The starting design is a 93-residue helical minibinder that lays its first helix along the YjcQ protein of Macrococcus.

Target sequence: MNLNEDVLYNYLDSISKEGTFNAEKVDVQSEGITAELDYLFDNDLVDGDKAAYQQNGEYVVSSMSDLKLTQQGQSMLEKLENRW

Starting binder: SKEEELYREDKFYLISLLPIFIRKAKEAKTIKDVEKLIDKFDGHVNETIENKKIFKIAKKYVKELRKEADESKSIEAVIELAEKHLKELKALN

A model of the two together, with the target as the first chain:
């Protein structure tokens, strides 16, 4: 999986600072769910199962407004923050 | 095409990078801190962006942010400019 750490950091930081995932501010492209979104759920960086936010195998970005970081998500955010 | 893919990927990357800068600038206490943030933004641009058109745009944004910081000495003015850059970038085809 080829992750872009700045894209991942953008998602984590947006959730932490704004209390939710704001699709308008992170501009998730509708045509492709980025590897970074999959990484958030597959590695338990956010609460919930990605299937709860997908329809027909595609992310429904408007439904992602209630995401919260897990303890692991907070740890990853701090790691990436120290690198920025 | 491969060029079109790189353009789209680097455009998306830059769209992701500007919100990081804006959030960090909103937490800054001094204009000097914002100047350091602009330098970090420039570093990420230099390390990651490969598409020539997007690279030129990103470097133009860096120059304009530095100029605003130097001339206005206002954190809020720099943030406002970065928000304008993001809006312009999102509208780019």
């Amino acid at each position: 999986m080829n992750l872009n750490e700045d894209v991942l950091y953008n998602y984590l930081d947006s959730i932490s600072k704004e209390g939710t995932f704001n699709a308008e501010k992170v501009d998730v492209q509708s045509e492709g769910i980025t590897a970074e979104l999959d990484y958030l759920f597959d590695n338990d960086l956010v609460d919930g199962d990605k299937a709860a936010y997908q329809q027909n195998g595609e992310y429904v970005v408007s439904s992602m407004s209630d995401l919260k970081l897990t303890q692991q998500g907070q740890s990853m955010l701090e790691k990436l923050e120290n690198r920025w | 095409s491969k060029e079109e893919e790189l353009y789209r990927e680097d455009k998306f990357y830059l769209i992701s990078l500007l919100p990081i800068f804006i959030r960090k600038a909103k937490e800054a206490k001094t204009i000097k801190d914002v100047e350091k943030l602009i330098d970090k933004f420039d570093g990420h641009v230099n390390e990651t962006i490969e598409n020539k058109k997007i690279f030129k745009i990103a470097k133009k944004y860096v120059k304009e942010l530095r100029k605003e910081a130097d001339e206005s000495k206002s954190i809020e003015a720099v943030i406002e400019l970065a928000e304008k850059h993001l809006k312009e970038l999102k509208a780019l085809n």

On that helix, the binder's F12, Y13, S16, L17 and I20 cover a patch around target D6, V7 and N10, while its R23, K24 and E27 form salt bridges with target D13, E81 and K17, respectively. The binder's second helix helps enclose target W84. All structures and outcomes here come from comparing computed predictions, and none was measured. Each candidate is made from the baseline, the best design so far.

Problem: Binder L17 rests against target D6 and W84, and binder R23 hydrogen-bonds to target N10 and pairs with target D13. What do L17->S and R23->E do together?

Solution: Predicted affinity decreases, and the binder cannot be placed reliably. Serine probably covers the tryptophan poorly, and glutamate may repel target D13, but the effects cannot be separated.

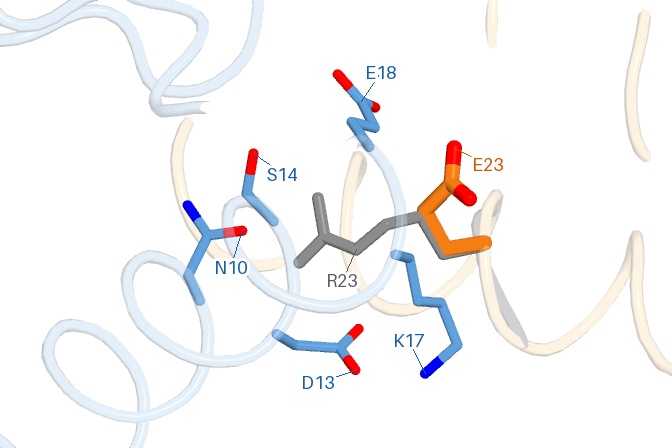
R23->E laid onto the baseline pose, with the old side chain gray, the new one orange, and target N10, D13, S14, K17 and E18 blue. Each close-up shows one of several predicted models, with close polar atoms joined by dashes; the discussion ignores those that don't recur across predictions.

Problem: Binder I20 touches target D6, Y9, N10 and W84, sharing the tryptophan with binder L17. How does L17->N with I20->V fare?

Solution: The pair is predicted to be very damaging, and no dependable pose emerges. A polar residue beside a shortened one plausibly weakens the hydrophobic seat for target W84.

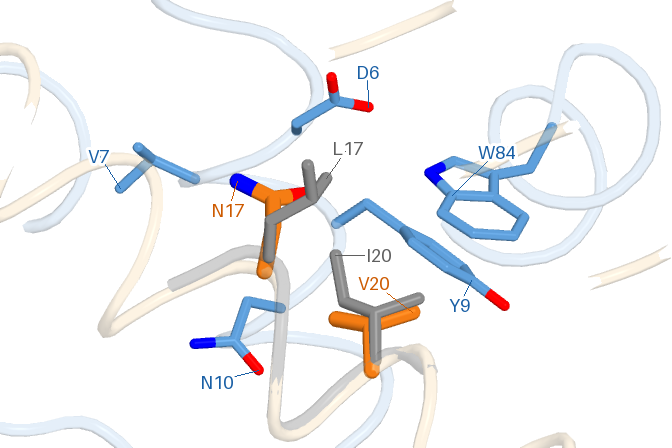
L17->N and I20->V on the baseline pose, near target D6, Y9, N10 and W84.

Problem: On the binder's fourth helix, K90 hydrogen-bonds to the backbone of target E24. What follows from K90->Q?

Solution: Predicted affinity increases greatly, and this becomes the baseline. Neutral Q90 only grazes target K25, while binder H44 gains a hydrogen bond to the backbone of target R83. Removing a positive charge near a lysine may help, though the contacts hardly explain so large a gain.

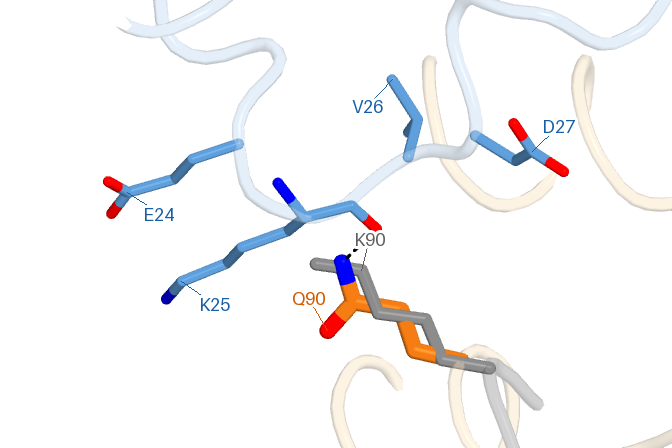
K90->Q beside target E24, K25, V26 and D27.

Problem: In this baseline, binder F12 lies against target V7 and I33. What does F12->L do?

Solution: It is predicted to be damaging. Leucine touches target G32 and I33 but loses V7, suggesting that it cannot span the patch as the aromatic ring does.

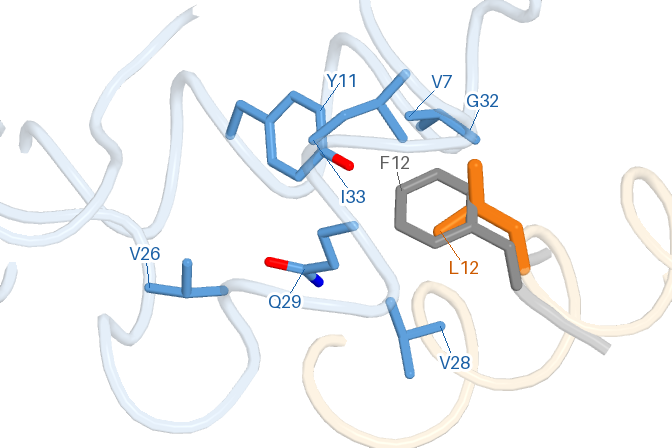
F12->L near target V7, G32 and I33.

Problem: Binder Y13 contacts target N4 and hydrogen-bonds to target D6. What if Y13->M accompanies F12->L?

Solution: Predicted affinity decreases sharply. Leucine again misses target V7, and methionine keeps only target N4. Since this fares worse than leucine alone, losing the bond to target D6 probably adds a cost.

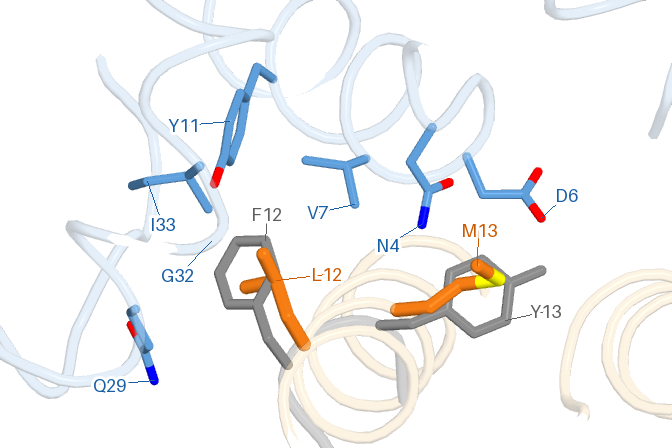
F12->L and Y13->M near target N4, D6, V7 and I33.

Problem: Besides bonding to target N10 and D13, binder R23 stretches along target S14, K17 and E18. How does R23->D fare?

Solution: This mutation is predicted to be severely damaging. The binder sits differently, and the aspartate finds no lasting partner. A short acid likely lacks both the reach and the charge to engage target D13.

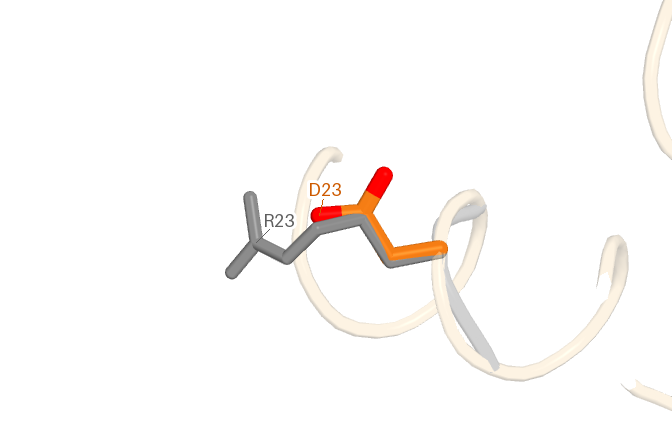
R23->D, with the old binder laid onto the new pose and no target residues drawn.

Problem: Binder Y13 touches target N4 and D6, while binder P19 only brushes target N10. What comes of Y13->M with P19->Q?

Solution: The pair is predicted to be advantageous, and both mutations enter the baseline. M13 touches only target N4, but Q19 hydrogen-bonds to target N10. Binder F12 now reaches target Y11, and binder R8 and E47 form salt bridges with target E31 and R83. The new bond and the removal of a helix-straining proline may outweigh the lost tyrosine, although P19->Q is not tested alone.

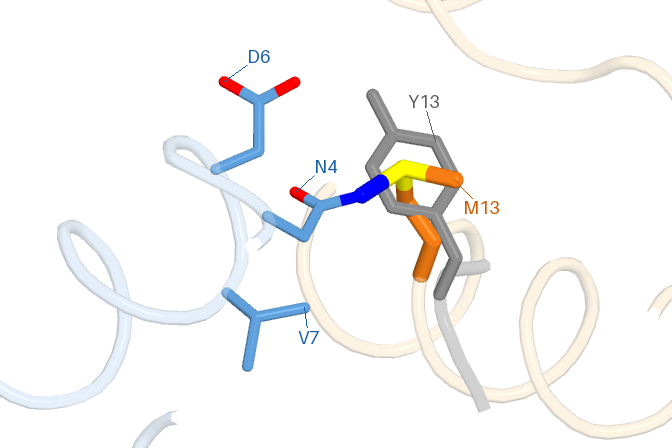
Y13->M beside target N4, D6 and V7.

Problem: Binder E9 skims target I33, and binder L17 leans on target D6 and W84. What do E9->D and L17->Q bring?

Solution: Predicted affinity decreases. D9 scarcely meets target G32, while Q17 keeps both of leucine's partners and adds a hydrogen bond to target D6. Contacts elsewhere disappear, including binder L37 against target W84. The added bond may not repay the cost of burying a polar group.

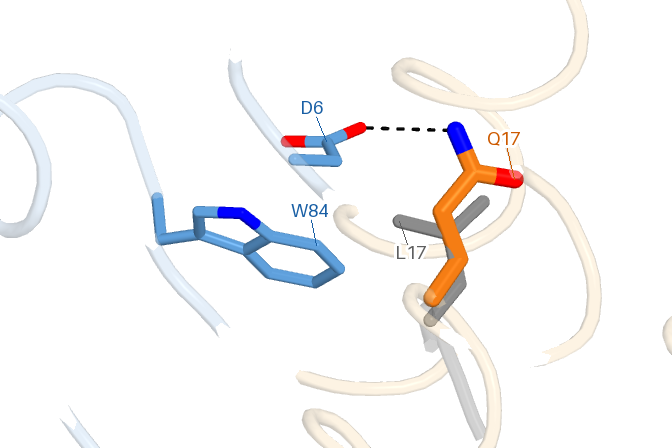
L17->Q beside target D6 and W84.

Problem: Binder R8 pairs with target E31, and binder F12 now spans target V7, Y11, V26, V28 and I33. What happens with R8->E and F12->L?

Solution: A large decrease in affinity is predicted. E8 has no stable contact, and L12 retains only target I33. Charge reversal probably compounds the loss of hydrophobic packing.

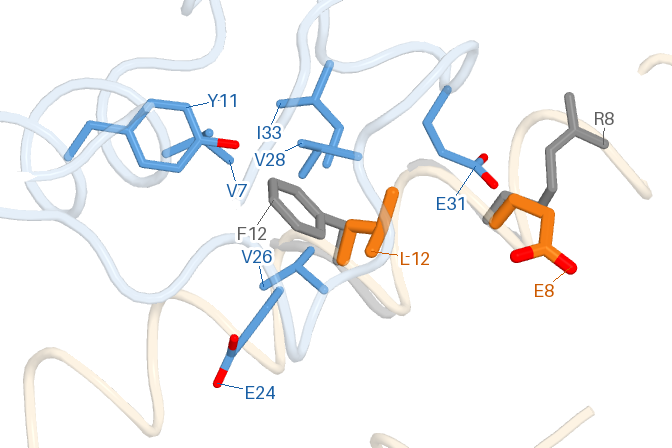
R8->E and F12->L near target V7, Y11, E31 and I33.

Problem: Binder E5 has no regular partner on the target, whereas binder R23 engages target N10, D13 and S14. How does E5->L with R23->Q fare?

Solution: Predicted affinity decreases steeply, leaving the binding geometry uncertain. Glutamine can donate hydrogen bonds but cannot form the salt bridge to target D13, a likely cost, though E5->L may contribute.

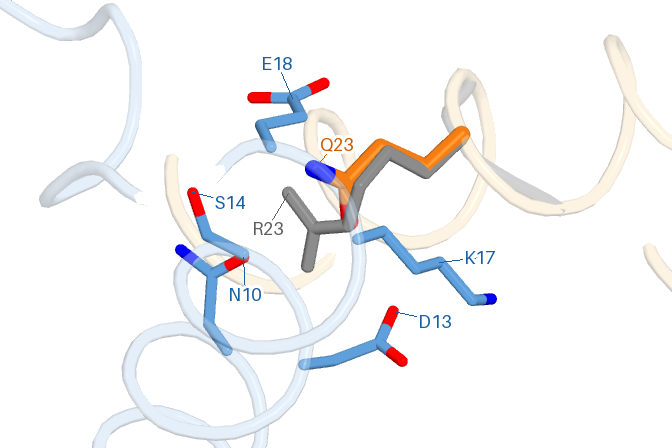
R23->Q on the baseline pose, near target N10, D13 and S14.

Problem: Binder R8 reaches target E31, and binder L17 covers target D6 and W84. What results from R8->A and L17->S?

Solution: The candidate is predicted to be much weaker in affinity and has no trustworthy pose. Shortening both side chains presumably sacrifices a salt bridge and nonpolar packing at once.

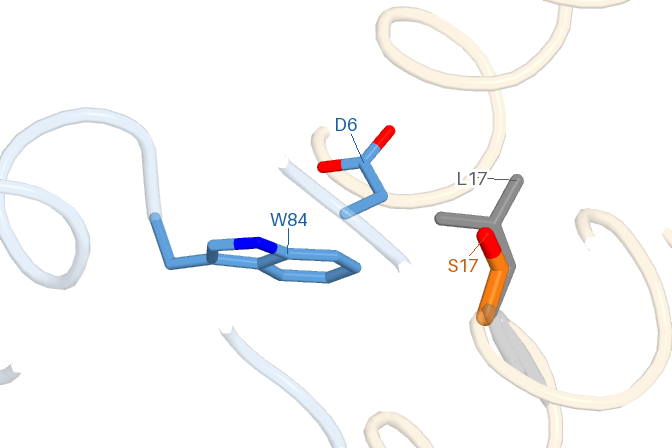
L17->S on the baseline pose, beside target D6 and W84.

Problem: Binder E27 pairs with target K17, and F41 on the binder's second helix lightly touches target W84. What do E27->R and F41->L do?

Solution: They are predicted to be strongly damaging. L41 remains at the fringe of target W84, while R27 puts a positive charge beside target K17. The bridge from binder R8 to target E31 also vanishes. Turning attraction into repulsion is a plausible cause, though neither mutation is isolated.

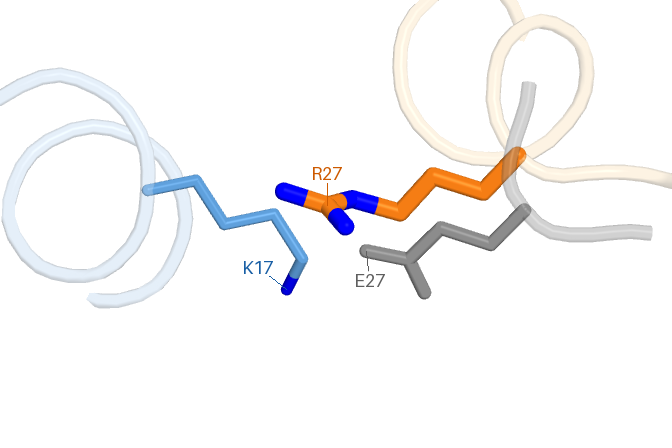
E27->R beside target K17.

Problem: Binder S16 nestles against target V7 and N10. What if S16->A is combined with E27->F, which replaces the partner of target K17?

Solution: Predicted affinity decreases greatly, and the new contacts cannot be read with confidence. Phenylalanine cannot balance the lysine's charge, and alanine removes a hydroxyl near target N10. Either could matter.

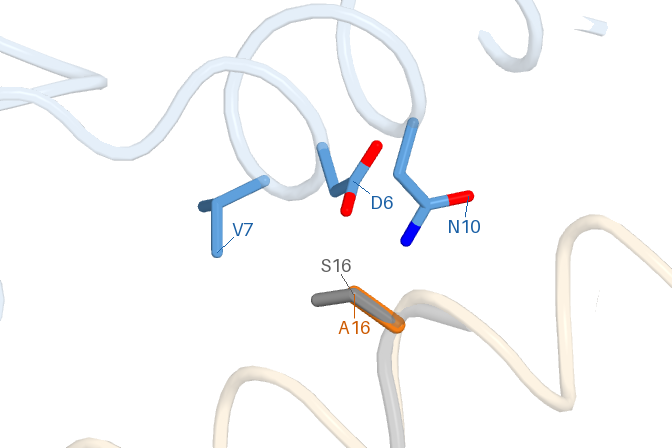
S16->A on the baseline pose, near target D6, V7 and N10.

Problem: With M13 and Q19 in the binder, its F12 touches target Y11, V26 and V28 as well as V7 and I33. What does F12->L alone do in this setting?

Solution: Once more it is predicted to be damaging. Leucine holds only target V7 and I33, apparently too small for the patch. The decrease is milder than when R8->E accompanies it, suggesting that the charge reversal has its own cost.

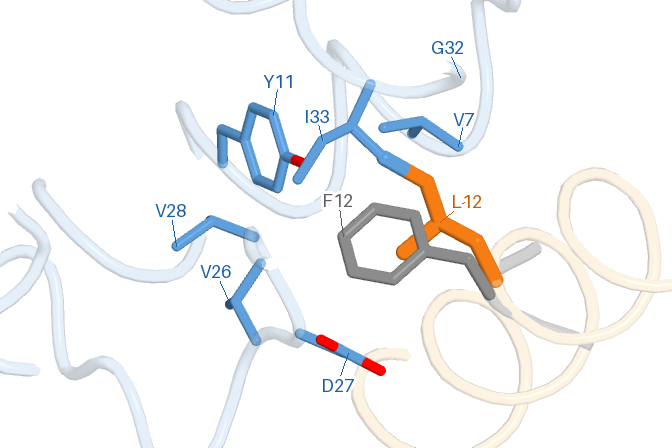
F12->L among target V7, Y11, V26, V28 and I33.

Problem: Binder F12 occupies that same patch, and binder M13 touches only target N4. How does F12->W with M13->H fare?

Solution: Predicted affinity increases, and both mutations are carried forward. W12 keeps the phenylalanine's partners and hydrogen-bonds to target Y11, while H13 hydrogen-bonds to target N4 and D6. Both rings seem to combine packing with well-placed polar atoms, so neither can take sole credit.

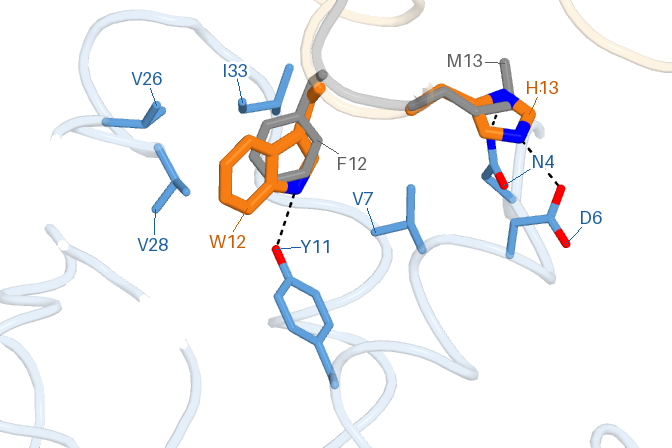
F12->W and M13->H near target N4, D6, V7, Y11 and V28.

Problem: Binder H13 bonds to target N4 and D6. What happens when H13->Y restores the starting residue?

Solution: The reversion is predicted to be damaging. Tyrosine touches both residues but hydrogen-bonds only to target D6, and binder W12 loses target V28. Histidine's compact ring, with its two nitrogens, probably suits this polar pair better.

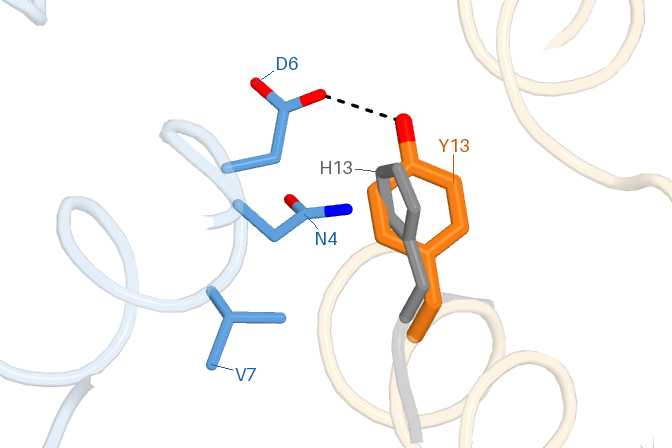
H13->Y beside target N4, D6 and V7.

Problem: Binder L17 meets target D6 and W84, and binder I20 meets target Y9, N10 and W84. What follows from L17->R and I20->M?

Solution: Predicted affinity decreases sharply, with no convincing placement of the binder. Although arginine could in principle pair with target D6, a long charged chain beside a flexible methionine may disrupt the fit around target W84.

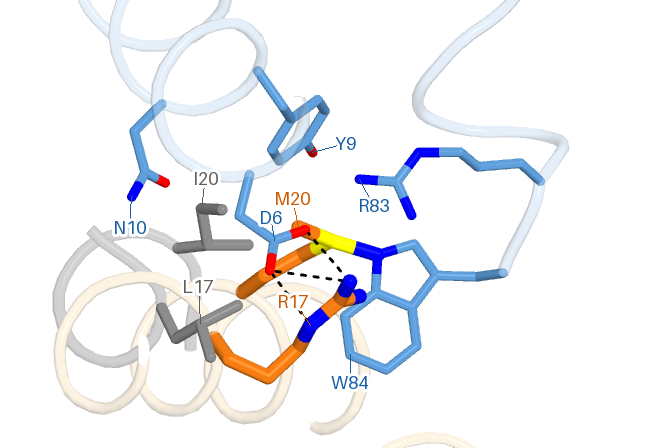
L17->R and I20->M near target D6, Y9, N10, R83 and W84.

The best design carries F12->W, Y13->H, P19->Q and K90->Q. Its interface is modelled with confidence, and its predicted affinity is far above that of the start.

Final binder: SKEEELYREDKWHLISLLQIFIRKAKEAKTIKDVEKLIDKFDGHVNETIENKKIFKIAKKYVKELRKEADESKSIEAVIELAEKHLKELQALN

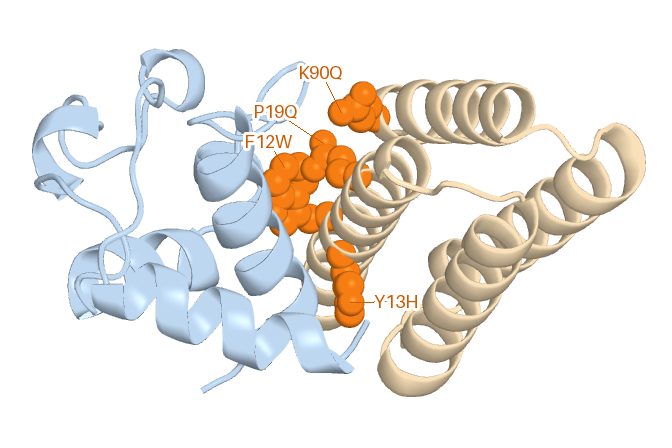
The final complex, with the target pale blue, the binder pale orange and the side chains that differ from the start as orange spheres.

The predictions favor a binder whose first helix carries most of the interface. Position 12 suits a large aromatic side chain, such as tryptophan, that spans target V7, Y11, V26, V28 and I33. Histidine at 13 bonds to target N4 and D6, and glutamine at 19 to target N10, with the binder's small S16 between them. Aliphatic residues at 17 and 20 cradle target W84, supported by binder K40 and H44. Charges are best kept complementary, with binder R8 facing target E31, R23 facing target D13 and E27 facing target K17. Binder K24 also pairs with target E81, though it is untested. At position 90, near target K25, neutral glutamine is favored over lysine.

The clearest things to avoid are leucine at 12 and an acid at 23. On the evidence of paired mutations, the predictions also disfavor polar or charged residues at 17 and the loss of the matching charges at 8, 23 and 27.